# A helical minibinder against a Rhodobacterales phosphatase-like domain

The starting design is an 87-residue minibinder that lays its third helix across a mostly loop-built surface of the target, with its first helix supporting one edge. The target is a beta-lactamase hydrolase-like protein with a phosphatase-like domain, from Rhodobacterales.

Target sequence: MDIRYLTPDFAVSPQIDPAQMPALREAGFTDILCNRPDDEVDADLSFAAMGRAAEAEGLRLHANPIVNGAMTEDNIAAQRRVADAGTKVLAYCRSGTRSTVAWALAMAGTMPTDAIVTAAAQSGYDIRPLAAQIDQRAPG

Starting design: MEDEVRRLNRYLRRRFAREERRFPRRFRRRFRREERRIMRYFRREIEELRGFDNEEEIRDFLFWLVMEIEERIMEALFELERDMLED

Here is the predicted structure of the unmutated complex.
Amino acid sequence: MDIRYLTPDFAVSPQIDPAQMPALREAGFTDILCNRPDDEVDADLSFAAMGRAAEAEGLRLHANPIVNGAMTEDNIAAQRRVADAGTKVLAYCRSGTRSTVAWALAMAGTMPTDAIVTAAAQSGYDIRPLAAQIDQRAPG
Amino acid sequence: MEDEVRRLNRYLRRRFAREERRFPRRFRRRFRREERRIMRYFRREIEELRGFDNEEEIRDFLFWLVMEIEERIMEALFELERDMLED
């Protein structure tokens, strides 16, 4: 299980398994954010299947499917709402990359772009090539 | 556009060089195989830019491409890291 913290309360990972929900609860997560469209996975990893596994552990599962190549403003807004809720969140997709980029765009303007890029880099996600896009979303 | 492509190419080569240093030498052949696969994908996708005249279209395409490349890099790195820890 490869959990990568962007902040103390927002982490990303590649695809998780329903069987990992107890370990996520024990790590203190309360909310799981599914950034992976159902089209990419078999039925046992569908949003519905993950939701049943999360619910069995008392975890809240949120849907924000991000299609690679088609990340939307609604995706960014939804990522922001979950990140700002004040709970401990694990977001996942295929590799964690879409989850990380959506987070970075969502946080634009709430913290310096260099801090956003550094937080991602410390967890292994190099998003420096997107720094200009992050800057463009910041007020100004 | 050619300047942005050149910068991305240099960035990717530096990124792969940096990441390779994280792995023991016994992973070198596997790492370089993944690097070649990803760079081949990058070069193929860059050819699509020849059909674009619009700066916004170019920016959108490059944004998507950077995200896809990072996803492919992270998949390869996670697999190599998993194998290294099981070593």

All structures and binding effects here are computed, and none has been measured. Each trial changes the reference, meaning the best design so far.

## Helices 2 and 3

What does Arg28His do in helix 2? Prediction: the design ranks about the same. Neither side chain keeps in touch with the target.

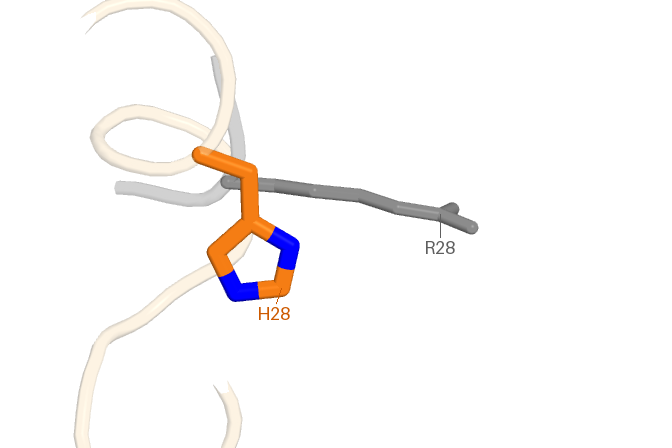
Arg28His, with no target residue close enough to draw; close-ups show old side chains in gray, new ones in orange and target residues in blue. In every panel, a dashed line is a polar contact in that particular model; the text counts only contacts that most of the models share.

How does Phe63Leu fare in helix 3? Prediction: it binds more weakly. Phenylalanine rests against the target's Leu130 and Gln133, which leucine only grazes. The smaller side chain probably underfills this patch, and new hydrogen bonds from binder Glu71 to target Ser95 do not compensate.

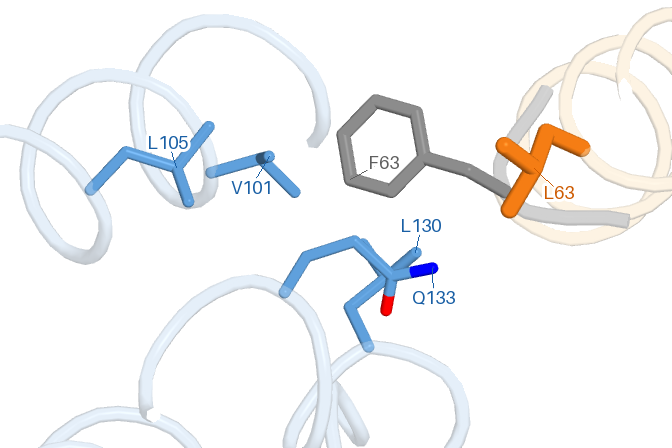
Phe63Leu beside target Val101, Leu105, Leu130 and Gln133.

What about Glu71Asp + Arg82Glu, further along that helix? Prediction: the pair is tolerated. Binder Asp71 keeps the salt bridge to target Arg94, loses the one to Arg98 and hydrogen-bonds to Ser95. Binder position 82 gives up its bridge to target Asp2, which therefore looks dispensable.

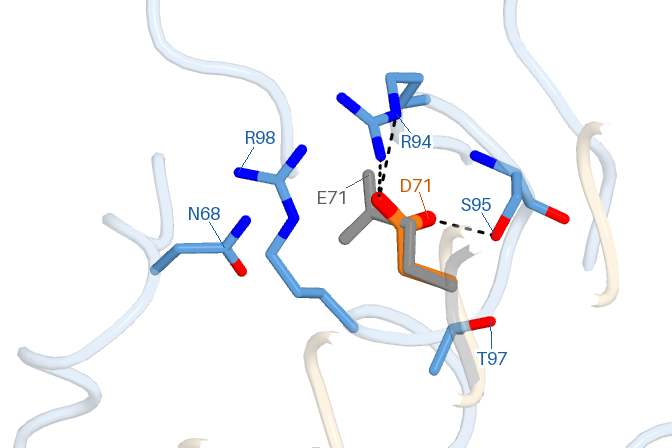
Glu71Asp among target Asn68, Arg94, Ser95, Thr97 and Arg98.

## Helix 1 and neighbouring helix 3

What follows from Arg15Pro? Prediction: the change is severely damaging, and no reliable complex emerges. The arginine lies against target Asp126 and hydrogen-bonds to the backbone of Gly124. Proline cannot donate that bond and, lacking a backbone NH, probably disrupts helix 1 too.

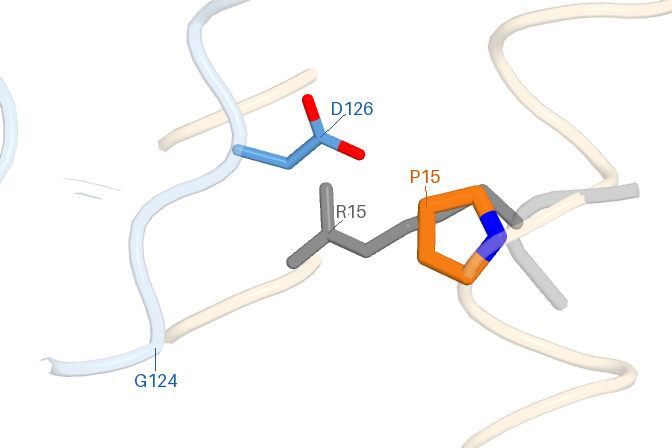
Arg15Pro, laid onto the earlier design's pose, near target Gly124 and Asp126.

How does Tyr11Met + Glu81Asp compare? Prediction: the ranking hardly moves. Methionine gives up tyrosine's hydrogen bond to target Asp126 but lies against Arg128 and Pro129. The shorter binder Asp81 scarcely reaches target Arg4, losing a salt bridge. Neither polar link seems essential.

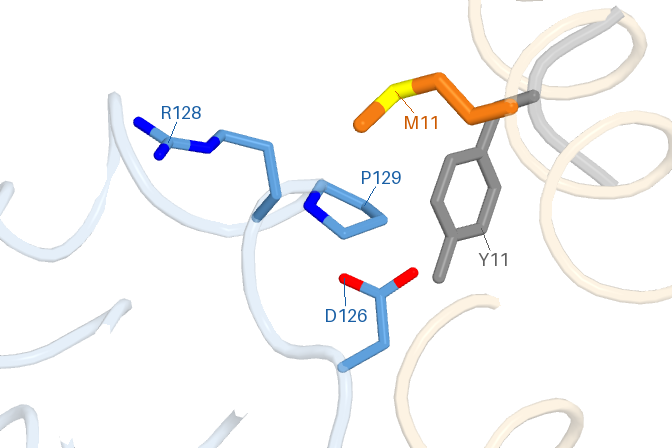
Tyr11Met beside target Asp126, Arg128 and Pro129.

And Leu8Glu + Glu70Lys? Prediction: the design ranks far worse, with no trustworthy placement. Binder Leu8 only brushes target Pro129, while binder Glu70 sits against target Thr97, Tyr125 and Asp126 and accepts a backbone hydrogen bond from the last. Lysine cannot accept that bond and might fit poorly, or the new charge at 8 might unsettle the fold. The two effects cannot be separated.

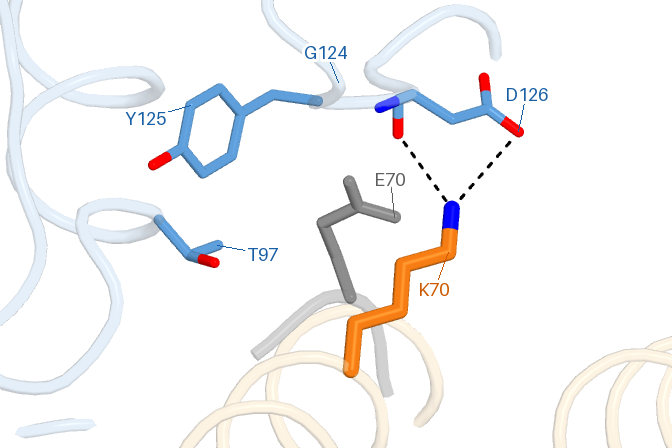
Glu70Lys near target Thr97, Gly124, Tyr125 and Asp126.

## Around the target's Pro14

What happens with Phe78Asp in helix 3? Prediction: binding is much weaker. The ring covers target Asp2, Arg4, Pro14 and Tyr125, whereas aspartate makes no lasting contact. A short acid likely leaves this surface uncovered and may be repelled by Asp2.

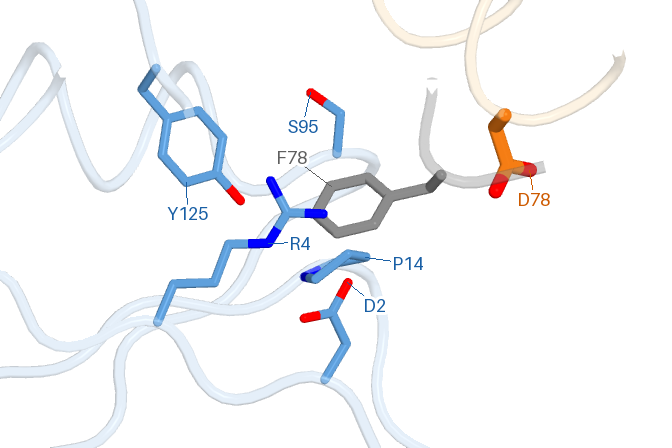
Phe78Asp with target Asp2, Arg4, Pro14, Ser95 and Tyr125.

What if the change is Phe78Ile? Prediction: it is tolerated. Isoleucine nestles against target Pro14 and Ser95, suggesting that nonpolar bulk matters here more than an aromatic ring.

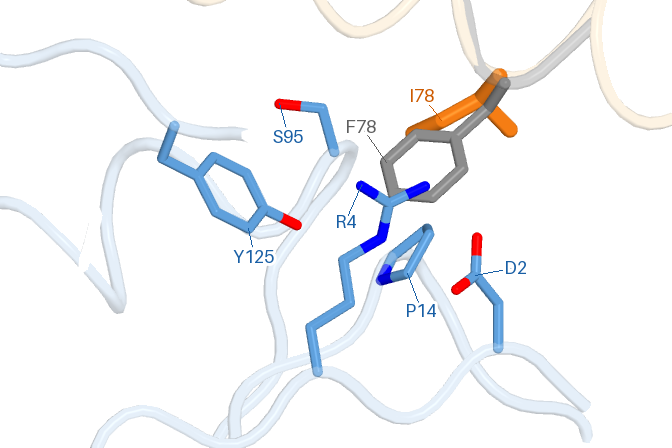
Phe78Ile with target Asp2, Arg4, Pro14, Ser95 and Tyr125.

Where does Arg18Asn + Phe78Asp land? Prediction: it ranks far worse, and the model cannot dock it with confidence. Asparagine cannot reproduce the salt bridge from helix 1 to target Asp126. But Phe78Asp is already very damaging alone, so the worth of binder Arg18 stays uncertain.

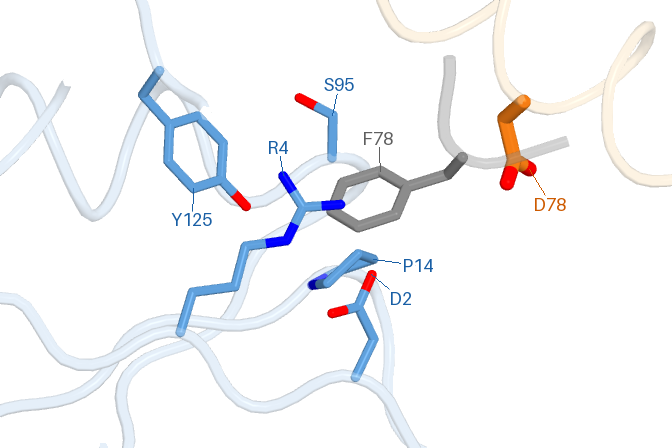
Phe78Asp from the paired change, near target Asp2, Arg4, Pro14, Ser95 and Tyr125.

## The central stretch of helix 3

What does Trp64Met + Met74Ile bring? Prediction: the pair is strongly damaging. Binder position 64 still meets target Gly69, and 74 keeps target Tyr125 while trading Gly124 for Ser95. These modest shifts hardly explain the size of the drop. Losing the broad ring, or putting a beta-branched residue in the helix, could be responsible.

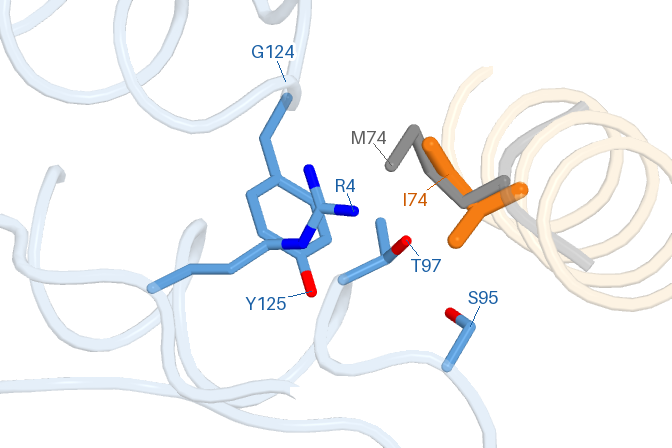
Met74Ile among target Arg4, Ser95, Thr97, Gly124 and Tyr125.

How does Glu70Leu fare? Prediction: it is advantageous, and this design becomes the reference. Leucine gives up the backbone hydrogen bond and only lightly meets target Thr97, Asp126 and Leu130, while binder Phe63 and Met67 gain contact with target Gly69. Its own contacts do not explain the gain, but removing a partly buried acid beside Asp126 plausibly helps. Given the earlier lysine variant, an uncharged residue may suit this spot best.

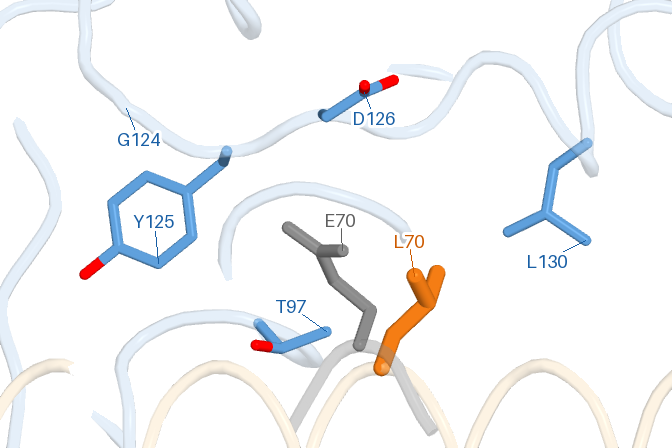
Glu70Leu near target Thr97, Gly124, Tyr125, Asp126 and Leu130.

What of Glu71Ala + Glu75Asp? Prediction: the design binds far more weakly. Binder Ala71 touches target Thr97 but loses the salt bridges to Arg94 and Arg98 and the hydrogen bond to Ser95. Binder Asp75 still pairs with Arg94. The lost acid at 71 is the likelier cause, though it is not tested alone.

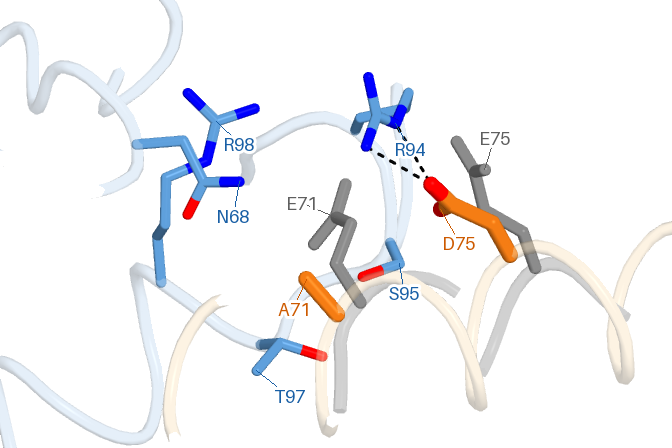
Glu71Ala + Glu75Asp with target Asn68, Arg94, Ser95, Thr97 and Arg98.

And Glu75Met + Phe78Leu? Prediction: binding is tighter, and both changes join Leu70 in the reference. Methionine exchanges a salt bridge to target Arg94 for close contact with Arg94 and Ser95, while leucine fits against Pro14 and Ser95. Binder Met74 now reaches Ser95 too. A continuous nonpolar surface may outweigh the lost charge pair, but neither change can take the credit alone.

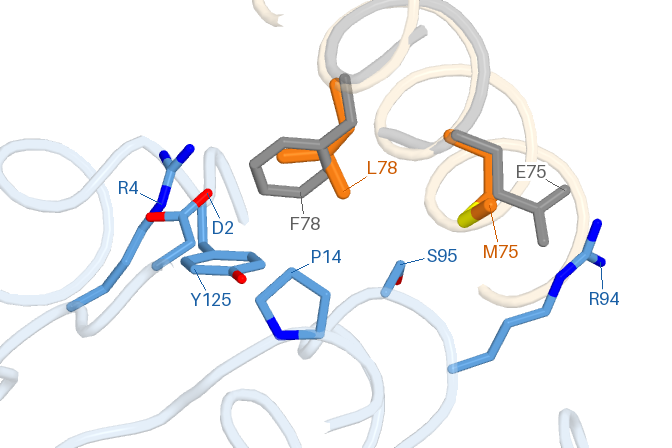
Glu75Met + Phe78Leu with target Asp2, Arg4, Pro14, Arg94, Ser95 and Tyr125.

What comes of Met67Ala + Met75Leu? Prediction: it ranks worse. Binder Met67 spans target Gly69, Arg98 and Val101, and its backbone hydrogen-bonds to Asn68. Alanine loses all this and merely skims Thr97 and Leu130. Since binder Leu75 keeps methionine's partners, the gap at 67 is the more probable cause.

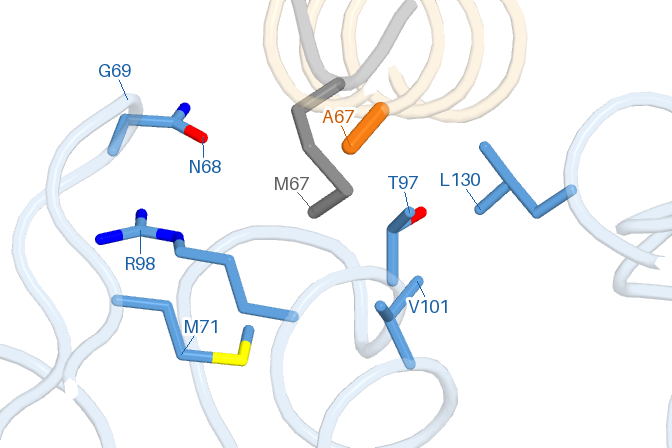
Met67Ala among target Asn68, Gly69, Met71, Thr97, Arg98, Val101 and Leu130.

## Across the three helices

What does Arg30Gln do in helix 2? Prediction: it makes no appreciable difference. Neither residue engages the target.

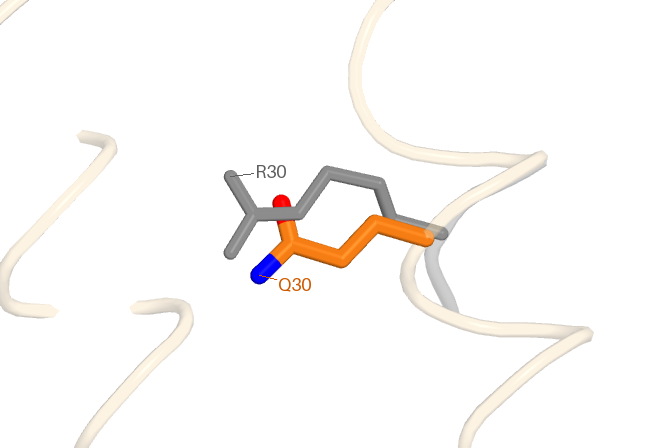
Arg30Gln, with no target residue near enough to be drawn.

How does Tyr11Phe + Trp64Gln compare? Prediction: the pair is damaging. Binder Phe11 loses the hydrogen bond to target Asp126 but lies along Asp126, Arg128 and Pro129. Binder Gln64 stays on target Gly69 and bonds to the backbone of target Ala70, while binder Met67 loses its hold on Asn68 and Gly69. As methionine at 11 is tolerated in an earlier pair, suspicion falls on the missing tryptophan.

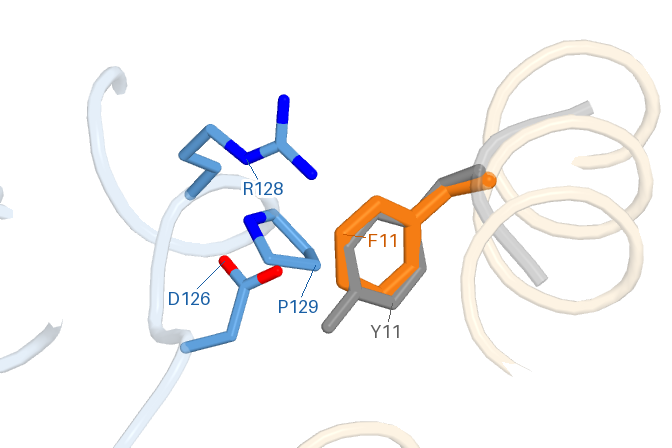
Tyr11Phe beside target Asp126, Arg128 and Pro129.

And Tyr11Phe + Glu71Asp? Prediction: it ranks level with the reference. Binder Phe11 makes the same contacts as in the previous trial, and binder Asp71 keeps both the bridge to target Arg94 and the bond to Ser95. Either acid appears to serve at 71.

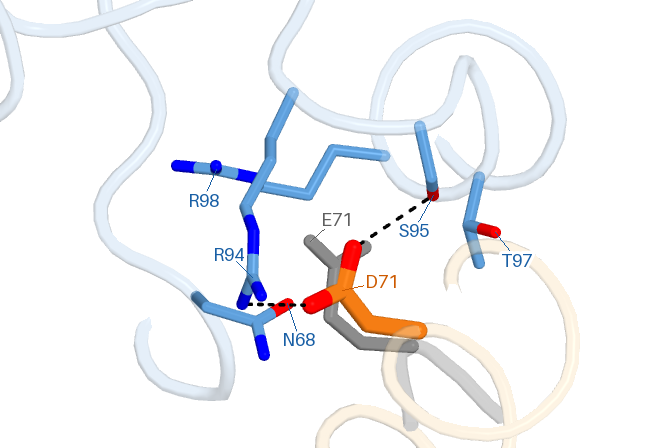
Glu71Asp with target Asn68, Arg94, Ser95, Thr97 and Arg98.

What is the effect of Leu78Lys? Prediction: the design binds more weakly. Lysine still touches target Pro14 and gains a salt bridge to Asp2, but it brings a positive charge near Arg4, and binder Glu81 loses its bridge to that arginine. With both charges on the target here, a neutral side chain seems the better fit.

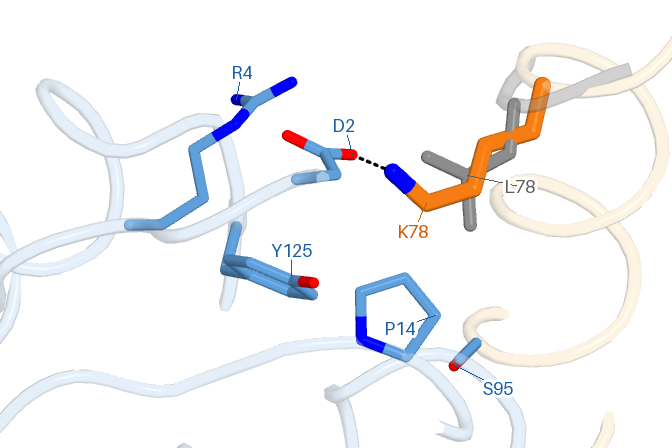
Leu78Lys near target Asp2, Arg4, Pro14, Ser95 and Tyr125.

What does Tyr11Phe do by itself? Prediction: it is tolerated, and the reference stands. The ring stays against target Asp126 and Pro129, although its hydrogen bond and binder Arg15's salt bridge to Asp126 both go. This supports Trp64Gln as the cause of the earlier loss.

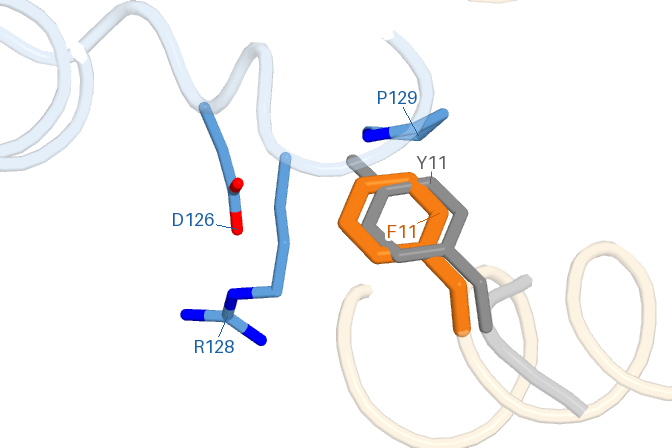
Tyr11Phe alone, beside target Asp126, Arg128 and Pro129.

## The whole interface

The best design carries Glu70Leu + Glu75Met + Phe78Leu. It ranks far better than the start, and its interface is predicted with confidence.

Final design: MEDEVRRLNRYLRRRFAREERRFPRRFRRRFRREERRIMRYFRREIEELRGFDNEEEIRDFLFWLVMEILERIMMALLELERDMLED

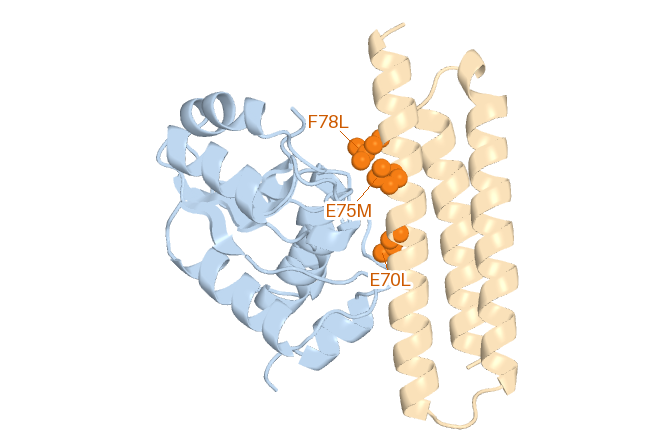
The final complex, with the target in pale blue, the binder in pale orange and side chains that differ from the start as orange spheres.

The predictions favor a largely nonpolar face on helix 3. Binder Phe63, Trp64 and Met67 cover the region around target Gly69, Val101 and Leu130, and every design that shrinks one of them ranks worse. Leucine is favored at 70. Binder Met74, Met75 and Leu78 gather around target Ser95, with 78 needing nonpolar bulk against Pro14.

Amid these, the predictions favor an acid at binder position 71, facing target Arg94 and Ser95. In helix 1, Arg15 and Arg18 pair with target Asp126, while position 11 accepts tyrosine, phenylalanine or methionine. Binder positions 28, 30, 81 and 82 appear forgiving. The changes to avoid are proline at 15, either charge at 78 and, less certainly, lysine at 70 or alanine at 71.